A nanobody against a family 2 glycosyl transferase from Pelosinus fermentans

The starting design is a nanobody that sits against a mostly helical patch of a family 2 glycosyl transferase from Pelosinus fermentans, using all three CDRs and part of its framework. Every structure and every change in binding described here comes from computation rather than measurement.

Target sequence: MRISVCMATYNGERYINVQLNSILKQIGIYDEVIILDDCSTDKTIECINFFNDKRIKIIKNEFNFGPIKAIEKALQYATGDIIILSDQDDEWKDNKVNTIVQVFERNNIDVIQHDAMIVDGKGNIIHESWAQIIKFGSGITKNFVKNTYVGCCMAFKKEVLVKVLPIPPGVQMHDQWIGIVAELHGFRVKFIQDNLINYVRHGSNASPMVRRSMSQALYGRIKFIRAVTTHYFCRVF

Starting nanobody: QVQLVESGGGLVQAEGSLRLSCLVSGDIDRGSPMGWYRQAPGKQREFVARIFDGDNTGYADSVRGRFTISKDNSKKTLYLQMGSLQPEDTAVYYCRLVGSGSYWGQGTQVTVSS

Co-folded model of the target and the binder:
Amino acid sequence: MRISVCMATYNGERYINVQLNSILKQIGIYDEVIILDDCSTDKTIECINFFNDKRIKIIKNEFNFGPIKAIEKALQYATGDIIILSDQDDEWKDNKVNTIVQVFERNNIDVIQHDAMIVDGKGNIIHESWAQIIKFGSGITKNFVKNTYVGCCMAFKKEVLVKVLPIPPGVQMHDQWIGIVAELHGFRVKFIQDNLINYVRHGSNASPMVRRSMSQALYGRIKFIRAVTTHYFCRVF
Amino acid sequence: QVQLVESGGGLVQAEGSLRLSCLVSGDIDRGSPMGWYRQAPGKQREFVARIFDGDNTGYADSVRGRFTISKDNSKKTLYLQMGSLQPEDTAVYYCRLVGSGSYWGQGTQVTVSS
Repeated sequence: MRISVCMATYNGERYINVQLNSILKQIGIYDEVIILDDCSTDKTIECINFFNDKRIKIIKNEFNFGPIKAIEKALQYATGDIIILSDQDDEWKDNKVNTIVQVFERNNIDVIQHDAMIVDGKGNIIHESWAQIIKFGSGITKNFVKNTYVGCCMAFKKEVLVKVLPIPPGVQMHDQWIGIVAELHGFRVKFIQDNLINYVRHGSNASPMVRRSMSQALYGRIKFIRAVTTHYFCRVF
Repeated sequence: QVQLVESGGGLVQAEGSLRLSCLVSGDIDRGSPMGWYRQAPGKQREFVARIFDGDNTGYADSVRGRFTISKDNSKKTLYLQMGSLQPEDTAVYYCRLVGSGSYWGQGTQVTVSS
């Protein structure tokens, strides 16, 4: 099975080298890393180009459109059988790709989410298991009420991609959208206990752990329901 | 600040070998890759090789199998072992480091005579 790694980048010069190295040493010569650079103004692009690796494909936005639109655009270029989402600022453990491929090959599964270790910028462990903090698990109602899909821990077959794109403008979390819409279409989701990345917490992360107010949470849920309803009618189902 | 100083260039006969060194000084970001570029007279500077973490290497097609990049972290030194040298390898060779900054060395001349 051929792999497409999809990544959005923005002003990640301090992080991108470690992340890309951890990806490139695990994928094959026919695999691809699709990077959508969301108009970086630092050394991010220079760092990526220095790899001089033919598997890397860079697409540059003229403006910063934000992480959801950037990752959506990266996904539109994906040609692999397996899609792996990646942030610019983590570090993949050496067994990640092999573990993901084995799960897809040995099981009738369409979407995988794995666990992560939370570390600081110096590599010190903050939390040994992200899954234990937010209680990872599938379920449409569960993830609508309190999302546990985490993009940097997700991989899925290309057939899932066909059903989840485009991501509607009202969606605030692309990982929640992909996970729930995949379940709605009858795709098989598996949360595995394998801890496959170091999630590096450095204060500049795009996905902060910030509790929303009750009104913000309600408004976000209404927008999500509207997005699902529109998706269903536009997709003839 | 980061400084890069190349050495080991010189004149060598075709099919000969040469080893370039690049001494690194200053504080560098963890995981910053290092590499070599070269510039022949009248041509643009081109990629030769780069290295991550001692065992993740990449090479230009024109040098693959002939050149070997390596790094000695204890000596803070990057190496380029050049074998089977041809006149087309004649260039100024530059050491490079990219991370939060973009650094080049001053260059060292390699001349391969036929």

Residues are numbered sequentially along each chain, not by an antibody scheme. The target's Phe50 lies amid the binder's Pro33, Tyr37, Arg50, Arg96 and Val98. On one side, binder Arg96 forms a salt bridge with target Glu46, which also takes a hydrogen bond from binder Ser102. On the other, Phe52 and Asn56 of CDR2 meet the target helix carrying Asn17 and Asn21. From the framework, Phe47 rests against target Asn52, and Asp61 pairs with target Lys54. This design is our first baseline.

1. With Gly35Tyr, the predicted complex seems far more loosely bound. Gly35 in CDR1 only grazes target Phe50, and with tyrosine there the nanobody cannot be placed reliably. Probably there is no room for a ring beneath that phenylalanine. We keep the glycine.

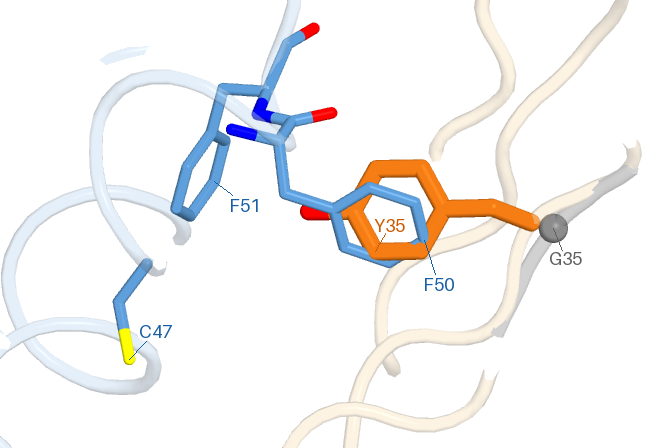
Gly35Tyr laid onto the earlier design's pose, with the old residue in gray, the new side chain in orange and target Cys47, Phe50 and Phe51 in blue. Here and below, any dashes link polar atoms that lie close in one sampled model; the text follows the consensus of the predictions, so the two can differ.

2. All told, the double mutant Pro33Leu and Val98Ala is predicted to bind more strongly. In CDR1, proline lies against target Asn17 and Phe50, whereas leucine spans Phe50 and Phe51, a natural match for an aliphatic side chain. In CDR3, alanine gives up valine's contacts with target Glu46 and Cys47 but keeps Phe50 and the backbone hydrogen bond to Asn17. Elsewhere, the backbone of binder Gly31 now bonds to target Asn17, binder Phe47 reaches Phe50, and binder Phe52 leaves Phe51. Neither mutation can be credited alone, and both enter the baseline.

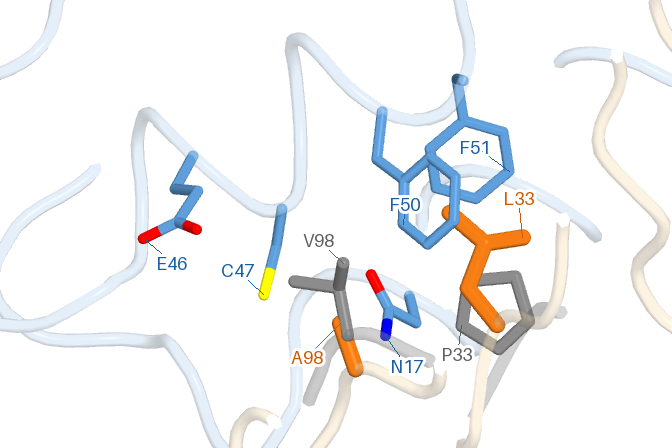
Pro33Leu and Val98Ala with target Asn17, Glu46, Cys47, Phe50 and Phe51.

3. Ser32Asp comes out as a computed improvement. Neither residue at this CDR1 position makes a lasting contact with the target. Binder Ser102 now leans on target Lys43, but the contacts do not really explain the gain. Asp32 is carried forward.

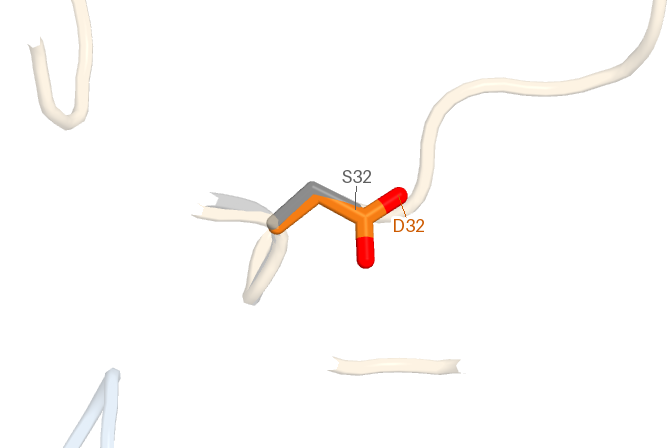
Ser32Asp, with no target residue close enough to be drawn.

4. With Leu33Thr, the modelled complex looks much looser. Leucine covers target Phe50 and Phe51, while the threonine mutant has no dependable binding position. A short, polar side chain presumably covers those rings poorly. Leu33 stays.

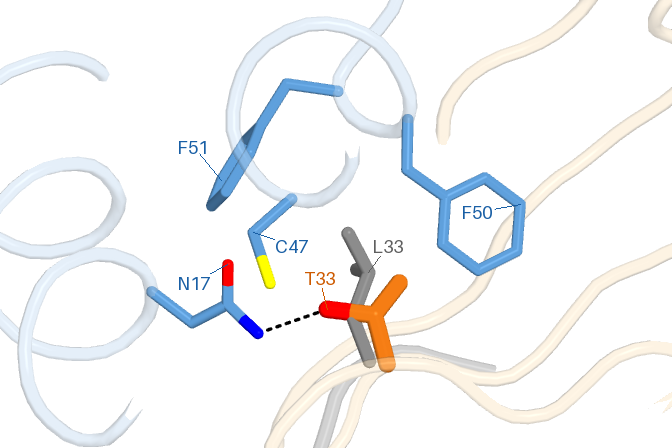
Leu33Thr beside target Asn17, Cys47, Phe50 and Phe51.

5. Overall, the Arg96Met mutant is expected to bind far more weakly. Methionine in this CDR3 position still touches target Phe50 but cannot replace the salt bridge to Glu46. The binder's Phe47 and Arg50 also lose their packing against Phe50, so the disturbance spreads beyond the mutated site. The baseline is unchanged.

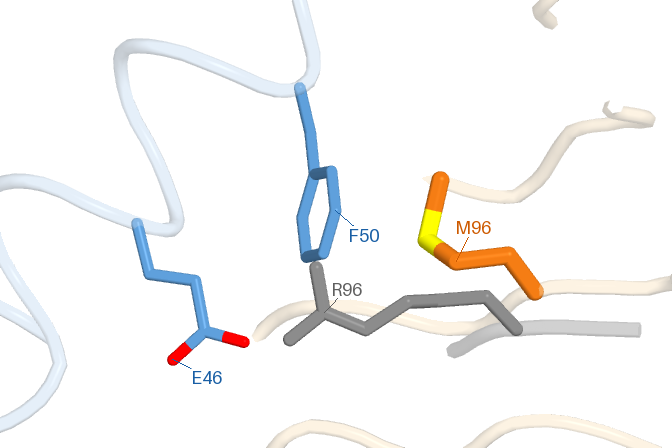
Arg96Met with target Glu46 and Phe50.

6. Ala98Phe amounts to a large predicted setback. Alanine fits against target Phe50 with its backbone bonded to Asn17, and the mutant yields no trustworthy arrangement. Since both valine and alanine are accommodated here, the ring is likely too bulky. We keep Ala98.

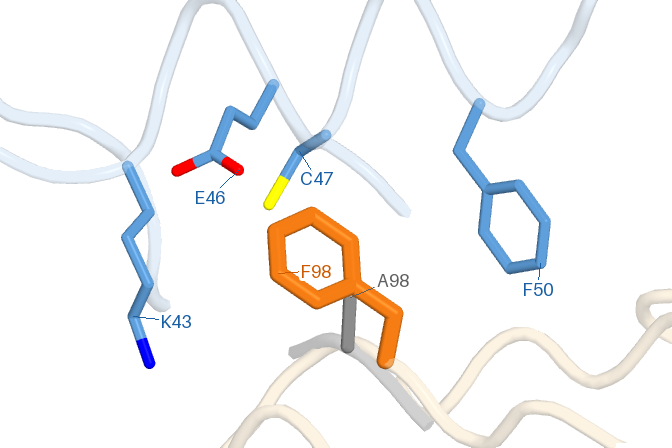
Ala98Phe near target Lys43, Glu46, Cys47 and Phe50.

7. With Arg96Leu, the computed complex seems much less tightly held. Leucine, like methionine, retains the contact with target Phe50 and forfeits the salt bridge to Glu46. This time nothing is lost elsewhere, which points more directly to the charge pair as what matters. Arg96 stays.

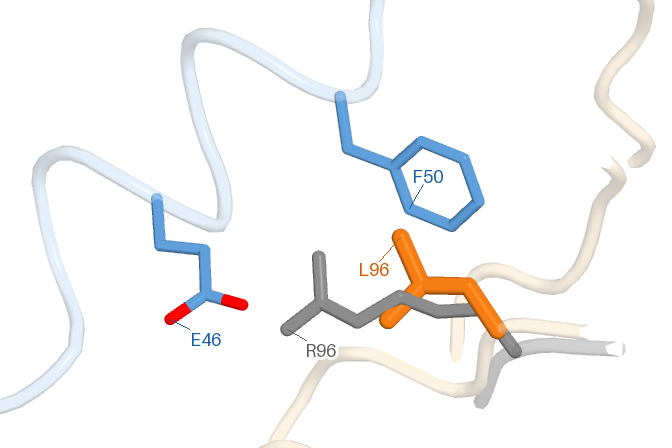
Arg96Leu with target Glu46 and Phe50.

8. Taken as a whole, the Leu33Arg mutant binds far more weakly in the prediction. Leucine's packing on target Phe50 and Phe51 gives way to a complex too uncertain to interpret. Burying a charge in this nonpolar spot is plausibly costly, and the baseline keeps its leucine.

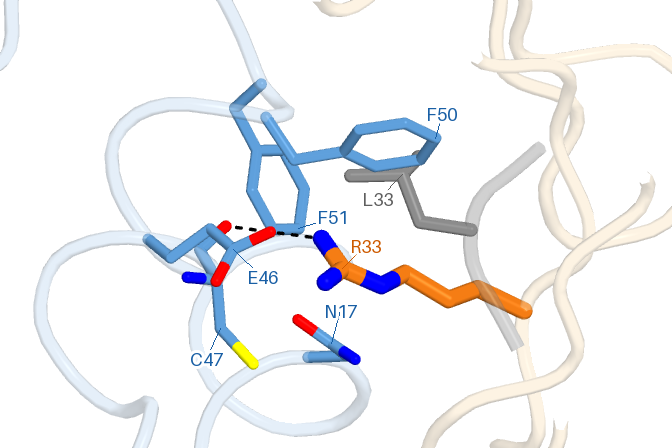
Leu33Arg among target Asn17, Glu46, Cys47, Phe50 and Phe51.

9. The predicted result for Ser102Glu is a setback. Serine in CDR3 rests against target Lys43, but glutamate finds no stable partner, despite that nearby positive charge. Binder Asn56 gains packing on target Asn21, while binder Arg96 loses its salt bridge to Glu46. The new carboxylate may repel Glu46 or compete for the arginine. Ser102 remains.

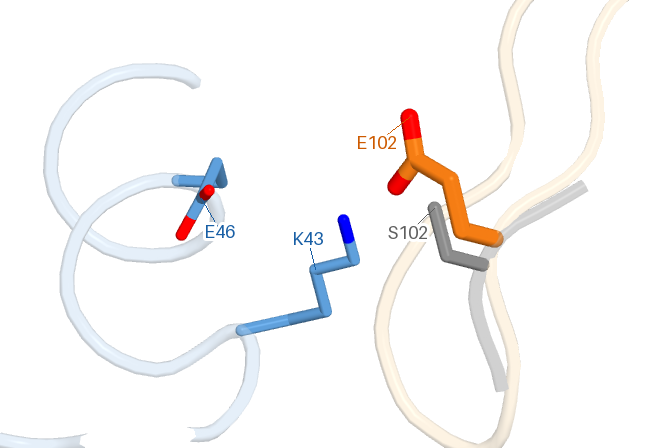
Ser102Glu with target Lys43 and Glu46.

10. With Arg50Thr, the complex is predicted to be far looser. The CDR2 arginine lies on target Phe50 and Phe51 and hydrogen-bonds to the backbone of Phe51. Threonine still touches both and bonds to the backbone of Phe50 instead, and the binder's Asp53 gains a hydrogen bond to target Asn21. These contacts hardly account for so large a loss, though the shorter side chain may bury less surface. We keep Arg50.

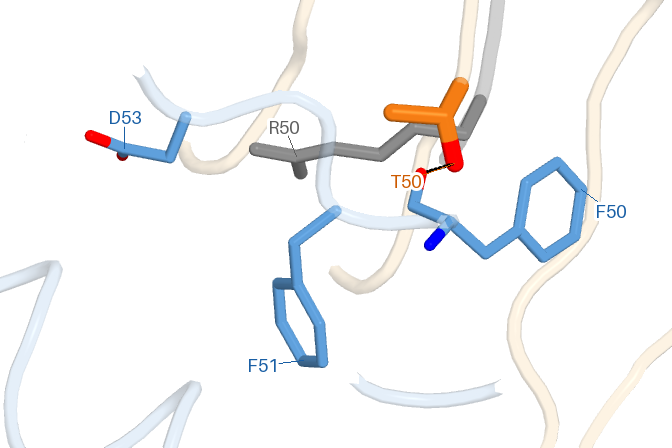
Arg50Thr with the target's Phe50, Phe51 and Asp53.

11. On balance, the Arg30His mutant is modelled as binding more weakly. In the baseline, Arg30 of CDR1 lies against target Val18 and forms a salt bridge with Glu91. Histidine merely brushes Val18 and makes no bridge, probably because it is shorter and mostly uncharged. Arg30 stays.

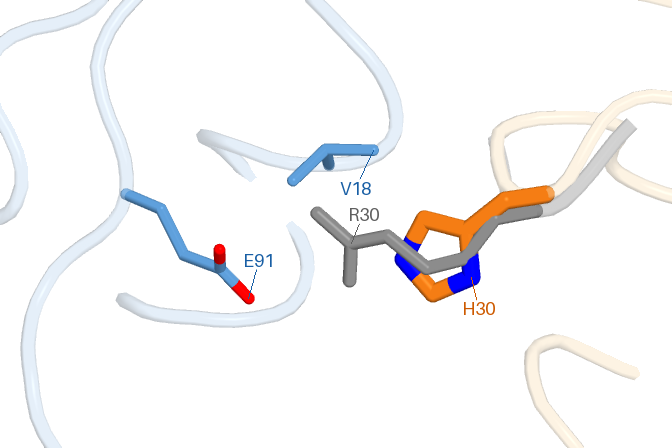
Arg30His with target Val18 and Glu91.

12. For Arg96Ser, the computed verdict is a severe setback. Arginine engages both target Glu46 and Phe50, and with serine the nanobody has no well-defined seat. Serine likely lacks both the charge for the salt bridge and the reach that let methionine and leucine stay on the ring. The baseline stands.

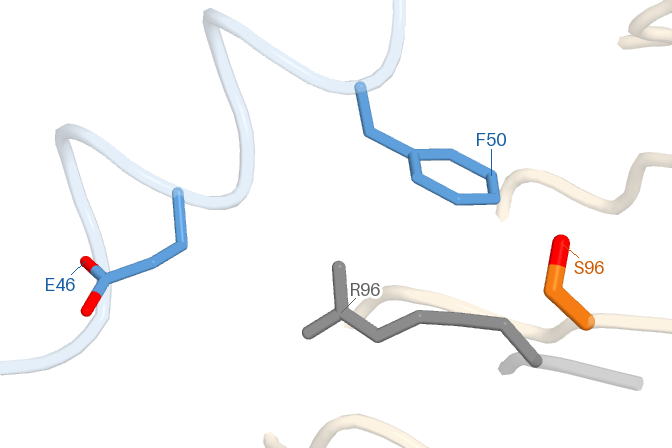
Arg96Ser with target Glu46 and Phe50.

13. With Leu33Trp, the modelled complex seems far more loosely bound. Leucine sits on target Phe50 and Phe51, but no convincing fit emerges for tryptophan. Alongside threonine and arginine, this suggests that the site needs moderate size as well as nonpolar character, which proline and leucine both offer. Leu33 is retained.

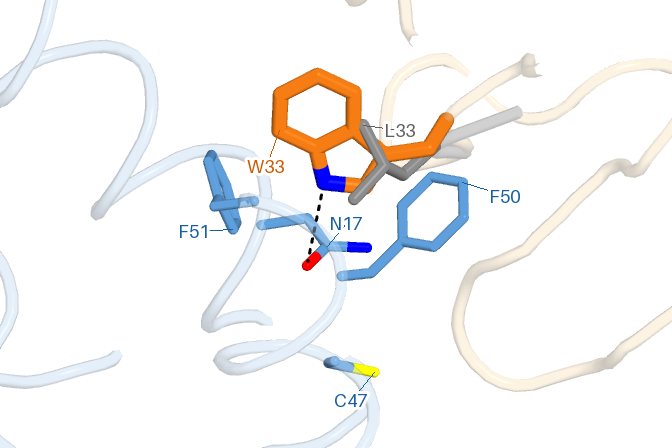
Leu33Trp beside target Asn17, Cys47, Phe50 and Phe51.

14. All told, the Gly31Asn mutant is predicted to bind more strongly. Glycine in CDR1 offers only a backbone hydrogen bond to target Asn17. Asparagine keeps it, adds hydrogen bonds to the backbone of target Glu13, Arg14, Asn17 and Val18, and nestles against Arg14, Tyr15, Asn17 and Val18. A small amide that both donates and accepts seems well suited to this spot, where a loop enters a helix and backbone groups tend to lack partners. Asn31 joins the baseline.

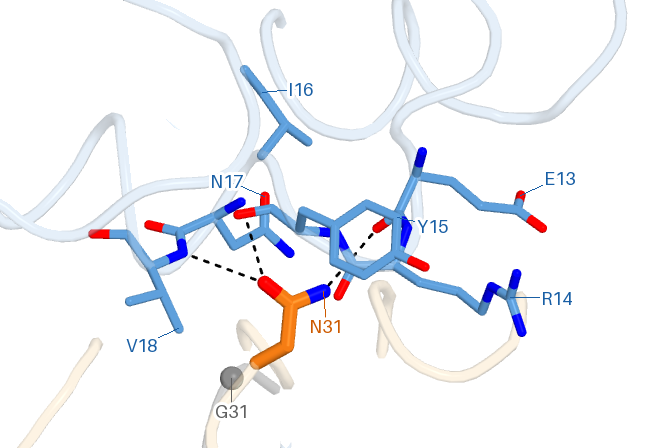
Gly31Asn with target Glu13, Arg14, Tyr15, Ile16, Asn17 and Val18.

15. Gly54Asp registers as a predicted improvement. Glycine in CDR2 has no persistent target contact, whereas aspartate hydrogen-bonds to target Asn21 and forms a salt bridge with Lys25. These lie one helical turn apart, which probably lets a single carboxylate serve both. Binder Arg50 also gains a salt bridge with the target's Asp53. Asp54 is carried forward.

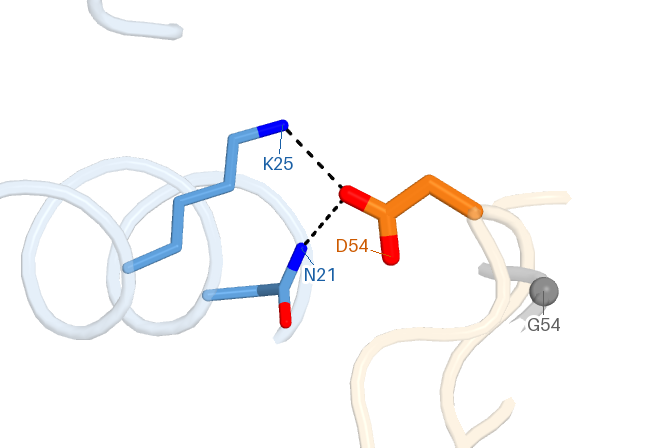
Gly54Asp with target Asn21 and Lys25.

16. With Arg30Trp, the computed complex looks much more loosely bound. Arginine engages target Val18 and Glu91, while the mutant's placement is too doubtful to assign contacts. Like histidine, tryptophan would not be expected to supply the salt bridge, and its bulk may explain the larger penalty. We keep Arg30.

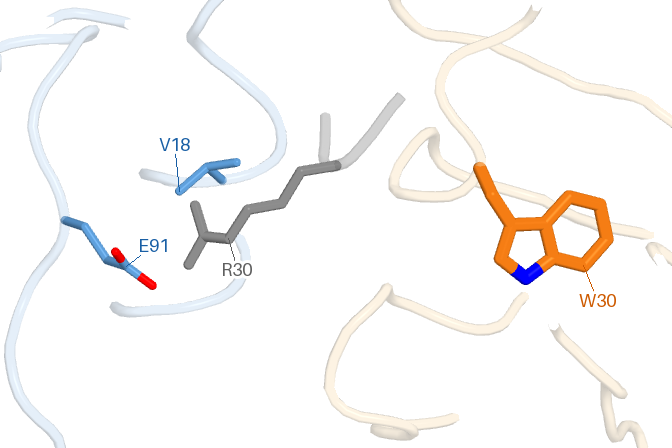
Arg30Trp laid onto the earlier design's pose, with target Val18 and Glu91.

The best design carries Gly31Asn, Ser32Asp, Pro33Leu, Gly54Asp and Val98Ala. It is predicted to bind far better than the starting nanobody, and its interface is modelled with confidence.

Final nanobody: QVQLVESGGGLVQAEGSLRLSCLVSGDIDRNDLMGWYRQAPGKQREFVARIFDDDNTGYADSVRGRFTISKDNSKKTLYLQMGSLQPEDTAVYYCRLAGSGSYWGQGTQVTVSS

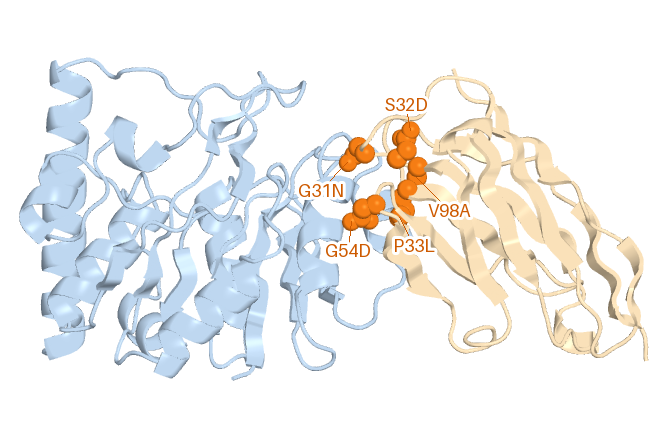
The whole final complex, with the target in pale blue, the binder in pale orange and the side chains that differ from the start as orange spheres.

The predictions favor a binder that fits closely around the target's Phe50 and Phe51. That means a medium-sized nonpolar residue such as leucine at binder position 33 and little bulk at 35 and 98, with Tyr37 and Phe47, neither of them varied, lining the site. They also favor arginine at binder positions 30, 50 and 96, where each lies against a nonpolar surface and pairs with a target acid: Glu91, Asp53 and Glu46, respectively. Around this core they reward short polar side chains with specific partners, namely asparagine at 31 for the backbone around target Asn17, and aspartate at 54 for target Asn21 and Lys25. Aspartate at 32 is favored too, for no clear structural reason. The substitutions they disfavor are large aromatics at binder positions 30, 33, 35 and 98, threonine or arginine at 33, glutamate at 102, and every tested replacement of the three arginines, even when the nonpolar contact survives.